Designing a minibinder against UDP-N-acetylglucosamine kinase

The target is UDP-N-acetylglucosamine kinase, with this sequence: MNKIYFISGVNGVGKTSIMPHLKVVLPVRKFEIHDFDERGVPGNADGRWRISETKYWVEEGIKLAQENKSLIICGFVKPADFQELLSNKDIKIVLIFLDARPEVIRQRLTGRYSKDGYFNESQTVIGKPITVFIDGNIYISGQMKRVFEDLNSPIIDTSDLTPEEVAKKVIEFI

The starting binder, which is the first working design, has this sequence: MVKTIDEQARPLLERLERIAEEYPEAREEAERAMRRVRLGARLPRDLAEFPSFDVAESVARFKKLFGGVIAEVAAEGKRRRR

All structures and binding effects here are computer predictions, not measurements.

In which direction does predicted affinity move when the binder takes Ile5 to Glu and Asp46 to Phe? Sharply downward, with no reliable binding pose. Ile5 rests on the target's Val41, while Asp46 forms a salt bridge with its Arg112 and a hydrogen bond with its Tyr113. Phenylalanine can make neither bond, and glutamate is a poor partner for valine, so either replacement could be responsible.

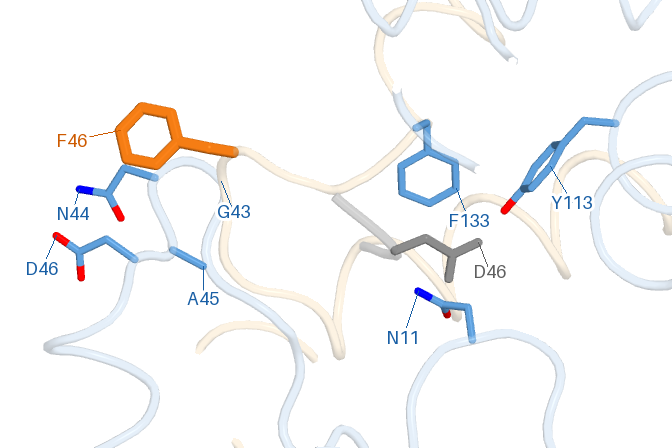
Asp46 to Phe, overlaid on the earlier pose near the target's Asn11, Tyr113 and Phe133, with the old side chain gray, the new one orange and target residues blue. Throughout, dashed lines are the polar contacts of just the one model drawn; the discussion ignores those that don't recur across predictions.

Is it true that Leu43 to Thr outperforms the working design? No, predicted binding is far weaker and the pose is uncertain. Leu43, in the binder's second helix, nestles against the target's Tyr113, Ser122, Val125 and Ile126. Threonine is shorter and more polar and, with the rest of the binder as it stands, may not make up for the lost packing.

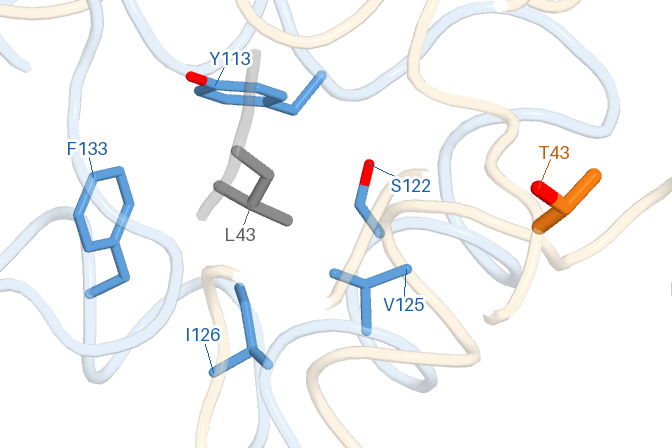
Leu43 to Thr, overlaid on the earlier pose beside the target's Tyr113, Val125 and Ile126.

Would a variant with Arg36 to Ala and Leu43 to Ala be preferred? No, the working design is expected to bind far better, and the variant has no dependable pose. Alanine cannot keep Arg36's salt bridge to the target's Glu121, and it offers only a methyl group to the patch that Leu43 covers. The trial cannot separate the two losses.

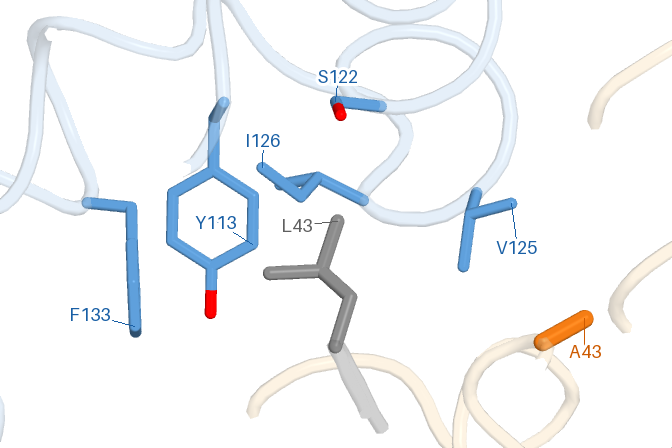
Leu43 to Ala, overlaid on the earlier pose beside the target's Tyr113, Val125 and Ile126.

Does binding rise after Arg42 to Glu? No, it is predicted to fall steeply, leaving the pose in doubt. The binder's Arg42 lies against the target's Arg112, so swapping a like charge for an opposite one looks attractive on paper. The contacts do not explain the result.

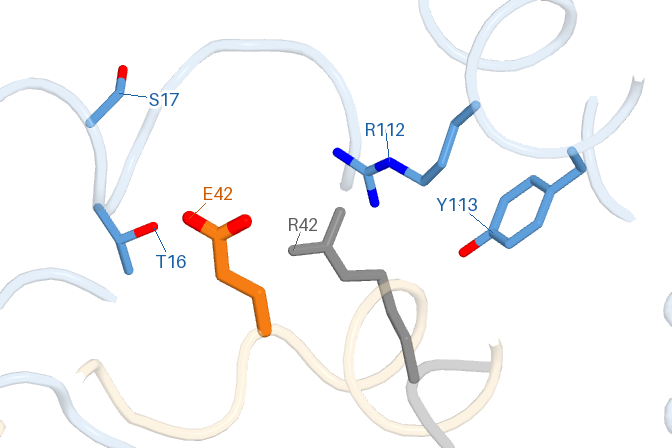
Arg42 to Glu, overlaid on the earlier pose near the target's Arg112 and Tyr113.

Which way does Glu49 to Tyr shift affinity? Upward, by prediction. Glu49, at the end of the second helix, hydrogen-bonds to the target's Asn11, pairs with its Lys15 and touches its Phe76. Tyrosine trades the salt bridge for a hydrogen bond to Lys15 and lies against Val10, Asn11, Arg50 and Phe76. The binder's Arg45 also gains a salt bridge to the target's Asp37, though Gly40 and Val55 of the binder each lose a contact. Wider packing with a polar bond retained may explain the gain, and Tyr49 joins the working design.

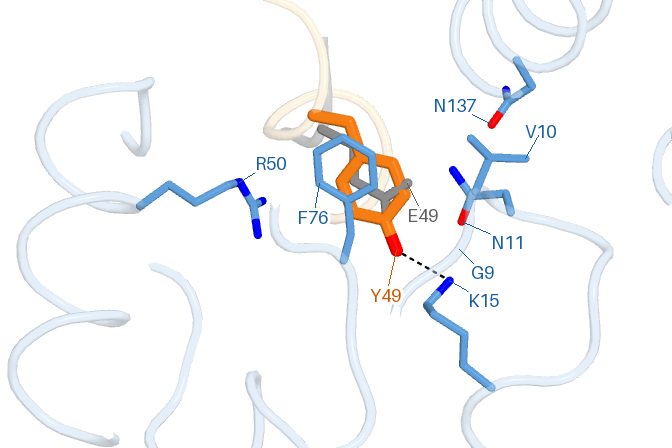
Glu49 to Tyr among the target's Val10, Asn11, Lys15, Arg50 and Phe76.

Do Arg36 to Tyr and Phe66 to Tyr together beat the working design? No, modelled binding is much weaker. Tyr36 still touches the target's Tyr118 and Glu121 but lacks arginine's salt bridge to Glu121. In the third helix, Phe66 leans on that same glutamate, whereas Tyr66 makes no lasting contact. The binder's Tyr49 also slips off the target's Asn11. A looser grip around Glu121 is a plausible cause, though neither replacement is tested alone.

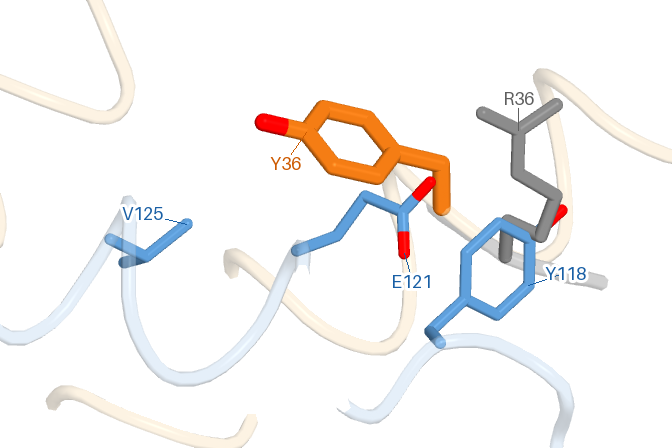
Arg36 to Tyr beside the target's Tyr118, Glu121 and Val125.

Would Tyr49 to Ile with Phe50 to Leu be the better choice? No, the working design is strongly favored in prediction, and the variant cannot be placed with confidence. Isoleucine cannot supply Tyr49's hydrogen bond to the target's Lys15. Phe50, in the loop after the second helix, covers the target's Phe133, Gly136, Asn137 and Ile140, and leucine offers less surface. Either change may matter.

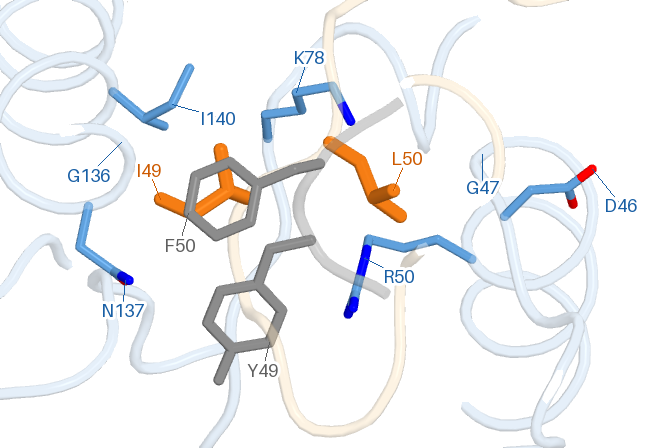
Tyr49 to Ile and Phe50 to Leu, with the target's Arg50, Asn137 and Ile140.

Does Ala56 to Val strengthen binding? No, predicted binding drops heavily and no clear pose emerges. Ala56, early in the third helix, makes a backbone hydrogen bond with the target's Gly43 and touches its Asn44. Where two backbones come so close, a branched side chain probably lacks room.

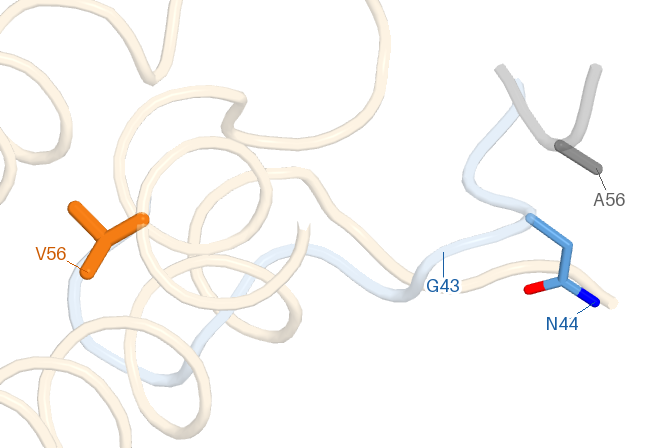
Ala56 to Val, overlaid on the earlier pose beside the target's Gly43 and Asn44.

Where does affinity go with Arg42 to Phe and Phe50 to Leu? Far downward in the prediction, with no trustworthy pose. A rigid ring replaces the flexible arginine beside the target's Arg112, and the side chain against the target's Phe133 and Ile140 shrinks. Leu50 has now appeared in two much weaker variants, but never by itself, so its share is unknown.

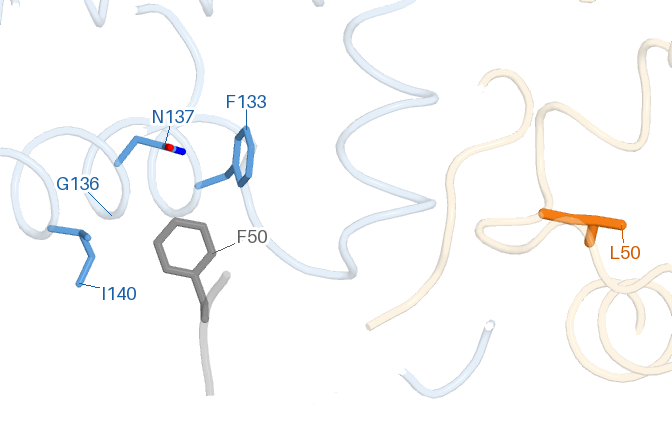
Phe50 to Leu, overlaid on the earlier pose beside the target's Phe133, Asn137 and Ile140.

Is it fair to say that Ile5 to Tyr with Phe62 to Arg improves on the working design? No, the pair is expected to bind far less well, and its pose is unresolved. Ile5, in the first helix, both touches the target's Val41 and bonds to its backbone, an arrangement a bulky ring could disturb. Phe62 sits on the target's Val125, a nonpolar spot ill suited to a charge. Either could account for the drop.

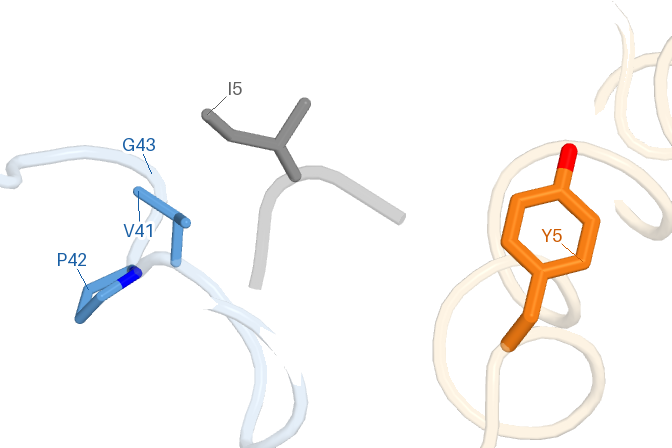
Ile5 to Tyr, overlaid on the earlier pose beside the target's Val41, Pro42 and Gly43.

Would Tyr49 to Trp be preferred for engaging the target? No, the working design is predicted to bind much better, and the variant finds no convincing pose. Tryptophan's double ring may be too broad for the space among the target's Val10, Asn11, Arg50 and Phe76. Its ring nitrogen also cannot accept a hydrogen bond from Lys15 as tyrosine's oxygen can.

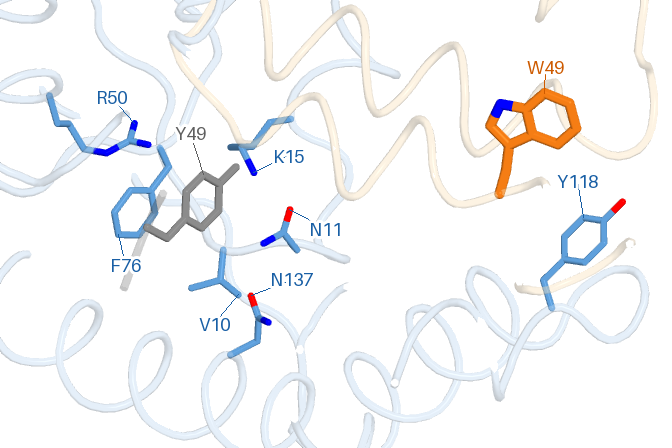
Tyr49 to Trp, overlaid on the earlier pose among the target's Asn11, Lys15, Arg50 and Phe76.

Does binding rise after Arg45 to His and Tyr49 to Phe? No, computed binding falls a long way and the pose becomes unreliable. Arg45 touches the target's Val41 and pairs with its Asp37, a salt bridge that the shorter, mostly neutral histidine is unlikely to keep. Phenylalanine retains the ring at position 49 but lacks the hydroxyl for the target's Lys15. Two polar links are at risk together, so neither can be singled out.

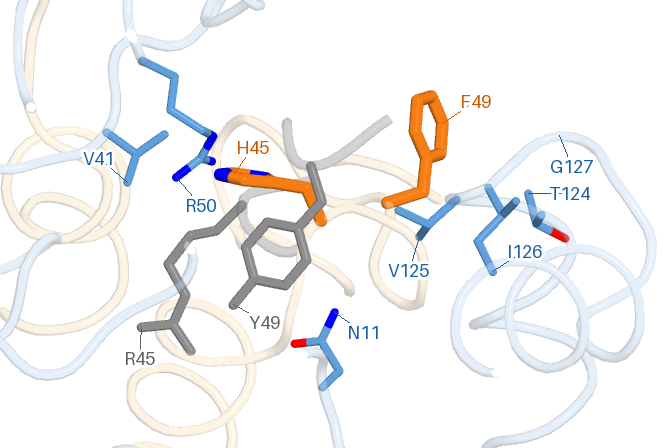
Arg45 to His and Tyr49 to Phe, overlaid on the earlier pose with the target's Asn11, Val41 and Arg50.

How do Asp46 to Glu and Tyr49 to Ile move affinity? Steeply down, by prediction, with no settled pose. Glutamate keeps the charge, but its extra carbon may misalign the bonds that Asp46 makes to the target's Arg112 and Tyr113. Isoleucine again removes the polar tip at position 49, so the drop does not prove that length matters at 46.

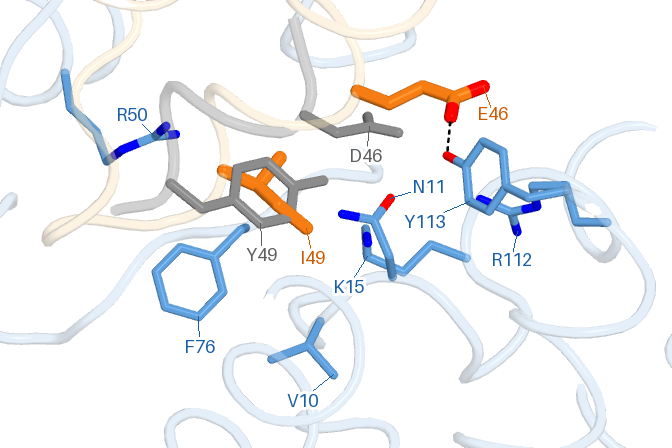
Asp46 to Glu and Tyr49 to Ile near the target's Asn11, Lys15, Arg112 and Tyr113.

Is it true that Arg42 to His outperforms the working design? No, predicted binding is far poorer. Histidine loses arginine's contact with the target's Arg112 and finds no stable substitute, and the binder shifts position. Its Arg36 leaves the target's Tyr118, its Arg45 loses the salt bridge to Asp37, and its Arg61 leaves Thr124. Arg42 may help seat the helix despite the like charge nearby, which would also fit the glutamate and phenylalanine trials.

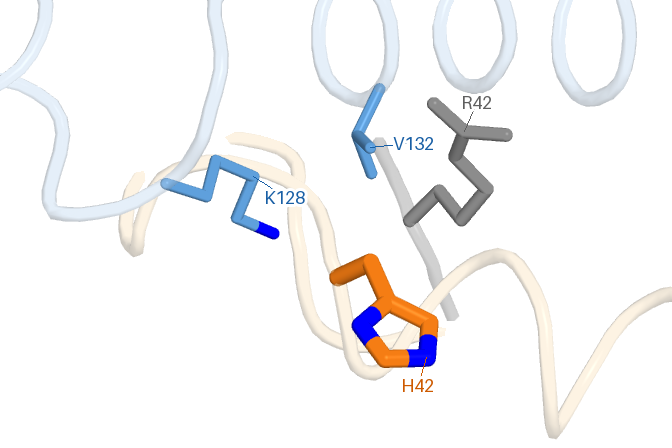
Arg42 to His, with the old binder overlaid on the new pose and the target's Lys128 and Val132 drawn.

Would a variant with Pro44 to Glu and Val59 to Lys be preferred? No, the working design is expected to bind far better. Pro44 rests on the target's Val125 and Val59 on its Gly43, but the new side chains only graze those residues. The binder's Ser52 gains a hydrogen bond to the target's Lys128, while its Arg45 loses Asp37 and its Ala56 loses the backbone bond to Gly43. Charged side chains may be a poor match for one or both of these small nonpolar contacts.

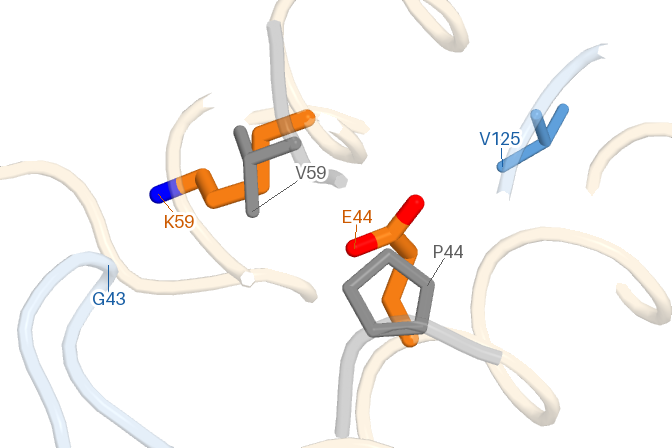
Pro44 to Glu and Val59 to Lys beside the target's Val125 and Gly43.

Does binding rise after Pro44 to Leu and Tyr49 to Gln? Yes, it is predicted to rise. Leucine keeps the contact with the target's Val125 and generally suits a helix better than proline. Glutamine touches fewer residues than tyrosine and drops the bond to the target's Lys15, but stays on Phe76 and hydrogen-bonds to Asn11. The binder's Leu43 and Asp46 gain backbone hydrogen bonds to the target's Tyr113 and Asn11 respectively, while its Arg45 lets go of Asp37 and its Arg61 of Thr124. The helix may be seated better, though neither replacement can claim the credit alone. Both enter the working design.

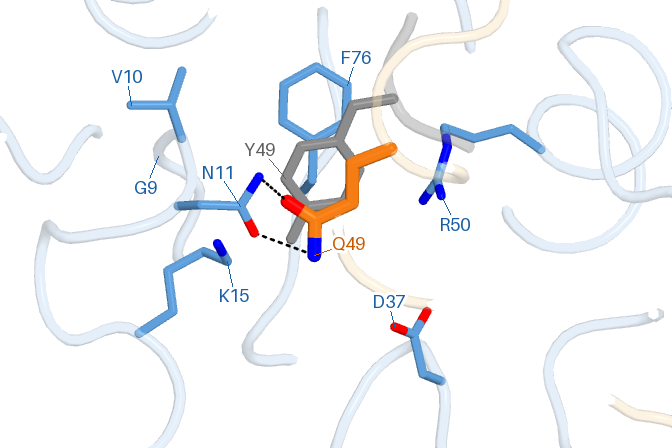
Tyr49 to Gln among the target's Asn11, Lys15, Arg50 and Phe76.

In which direction do Leu43 to Thr and Phe53 to Tyr shift affinity? Upward, according to the prediction. Threonine gives up leucine's contacts with the target's Ser122, Ile130 and Phe133 and the backbone bond to Tyr113. It still touches Tyr113 and Ile126, and adds Val125 and a hydrogen bond to Tyr118. In the binder's loop, Phe53 touches only the target's Phe133, whereas Tyr53 also reaches Ile126 and Lys128. The binder's Arg35 and Arg36 pick up the target's Asp116 as well. Thr43 alone did badly in the starting binder, so its effect seems to depend on Tyr53, the replacements at 44 and 49, or both. The pair is carried forward.

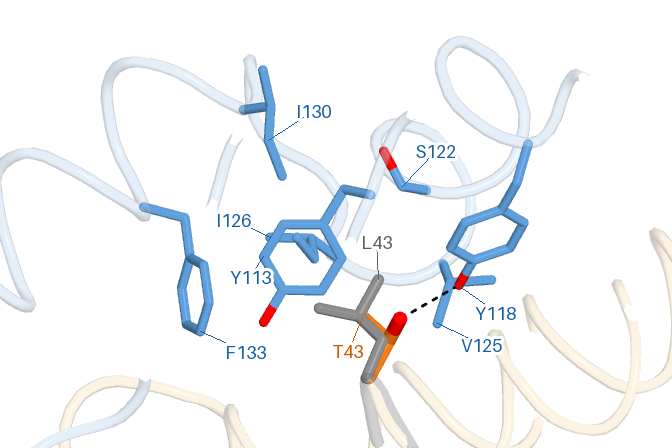
Leu43 to Thr beside the target's Tyr113, Tyr118, Val125 and Ile126.

Does Leu65 to Ile outperform the working design? No, predicted binding is about the same. Leu65, in the third helix, touches the target's Glu121 and Thr124. Isoleucine keeps only Thr124, while the binder's Arg36 gains a contact with the target's Gly117. The site seems to tolerate this change of shape, and the working design keeps Leu65.

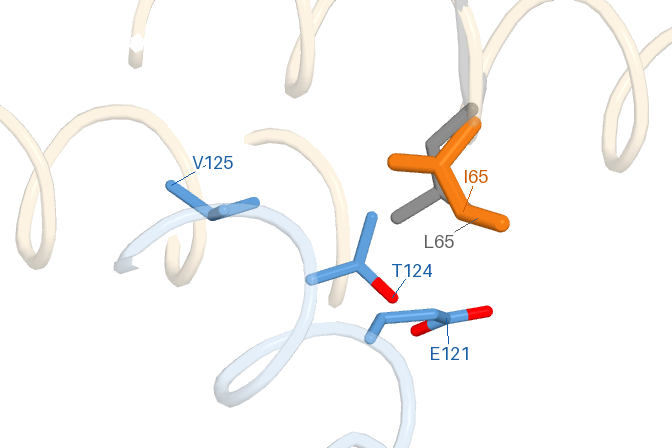
Leu65 to Ile beside the target's Glu121, Thr124 and Val125.

The best design overall carries Thr43, Leu44, Gln49 and Tyr53. It has a confidently modelled interface and is predicted to bind far better than the starting binder. Its sequence is: MVKTIDEQARPLLERLERIAEEYPEAREEAERAMRRVRLGARTLRDLAQFPSYDVAESVARFKKLFGGVIAEVAAEGKRRRR

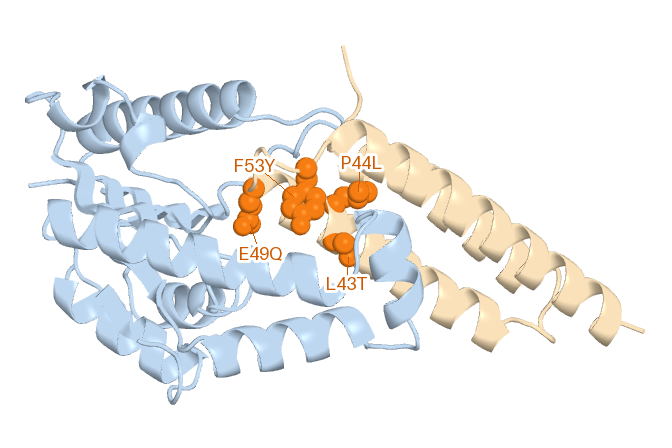
The final complex, with the target pale blue, the binder pale orange and the side chains that differ from the start as orange spheres.

The predictions favor a binder whose second helix carries well-placed polar groups: Asp46 for the target's Arg112 and Tyr113, Arg36 for its Glu121, and Arg42 despite the neighboring positive charge. At position 49 they favor glutamine or tyrosine, which can hydrogen-bond to the target's Asn11 or Lys15 while touching its Phe76. Around these, they favor nonpolar Leu44 and Phe62 on the target's Val125, and aromatic Phe50 and Tyr53 by its Phe133. Position 43 needs to meet the target's Tyr113 and Ile126, with threonine favored only alongside the other retained replacements. Ile5 and a small Ala56 preserve backbone bonds to the target's loop from Val41 to Asn44.

The clearest things to avoid are valine at 56, tryptophan at 49, and glutamate or histidine at 42, each predicted to weaken binding greatly on its own. Charges at 5, 44, 59 or 62 and purely nonpolar side chains at 46 or 49 also look unfavorable, although that evidence comes only from paired replacements.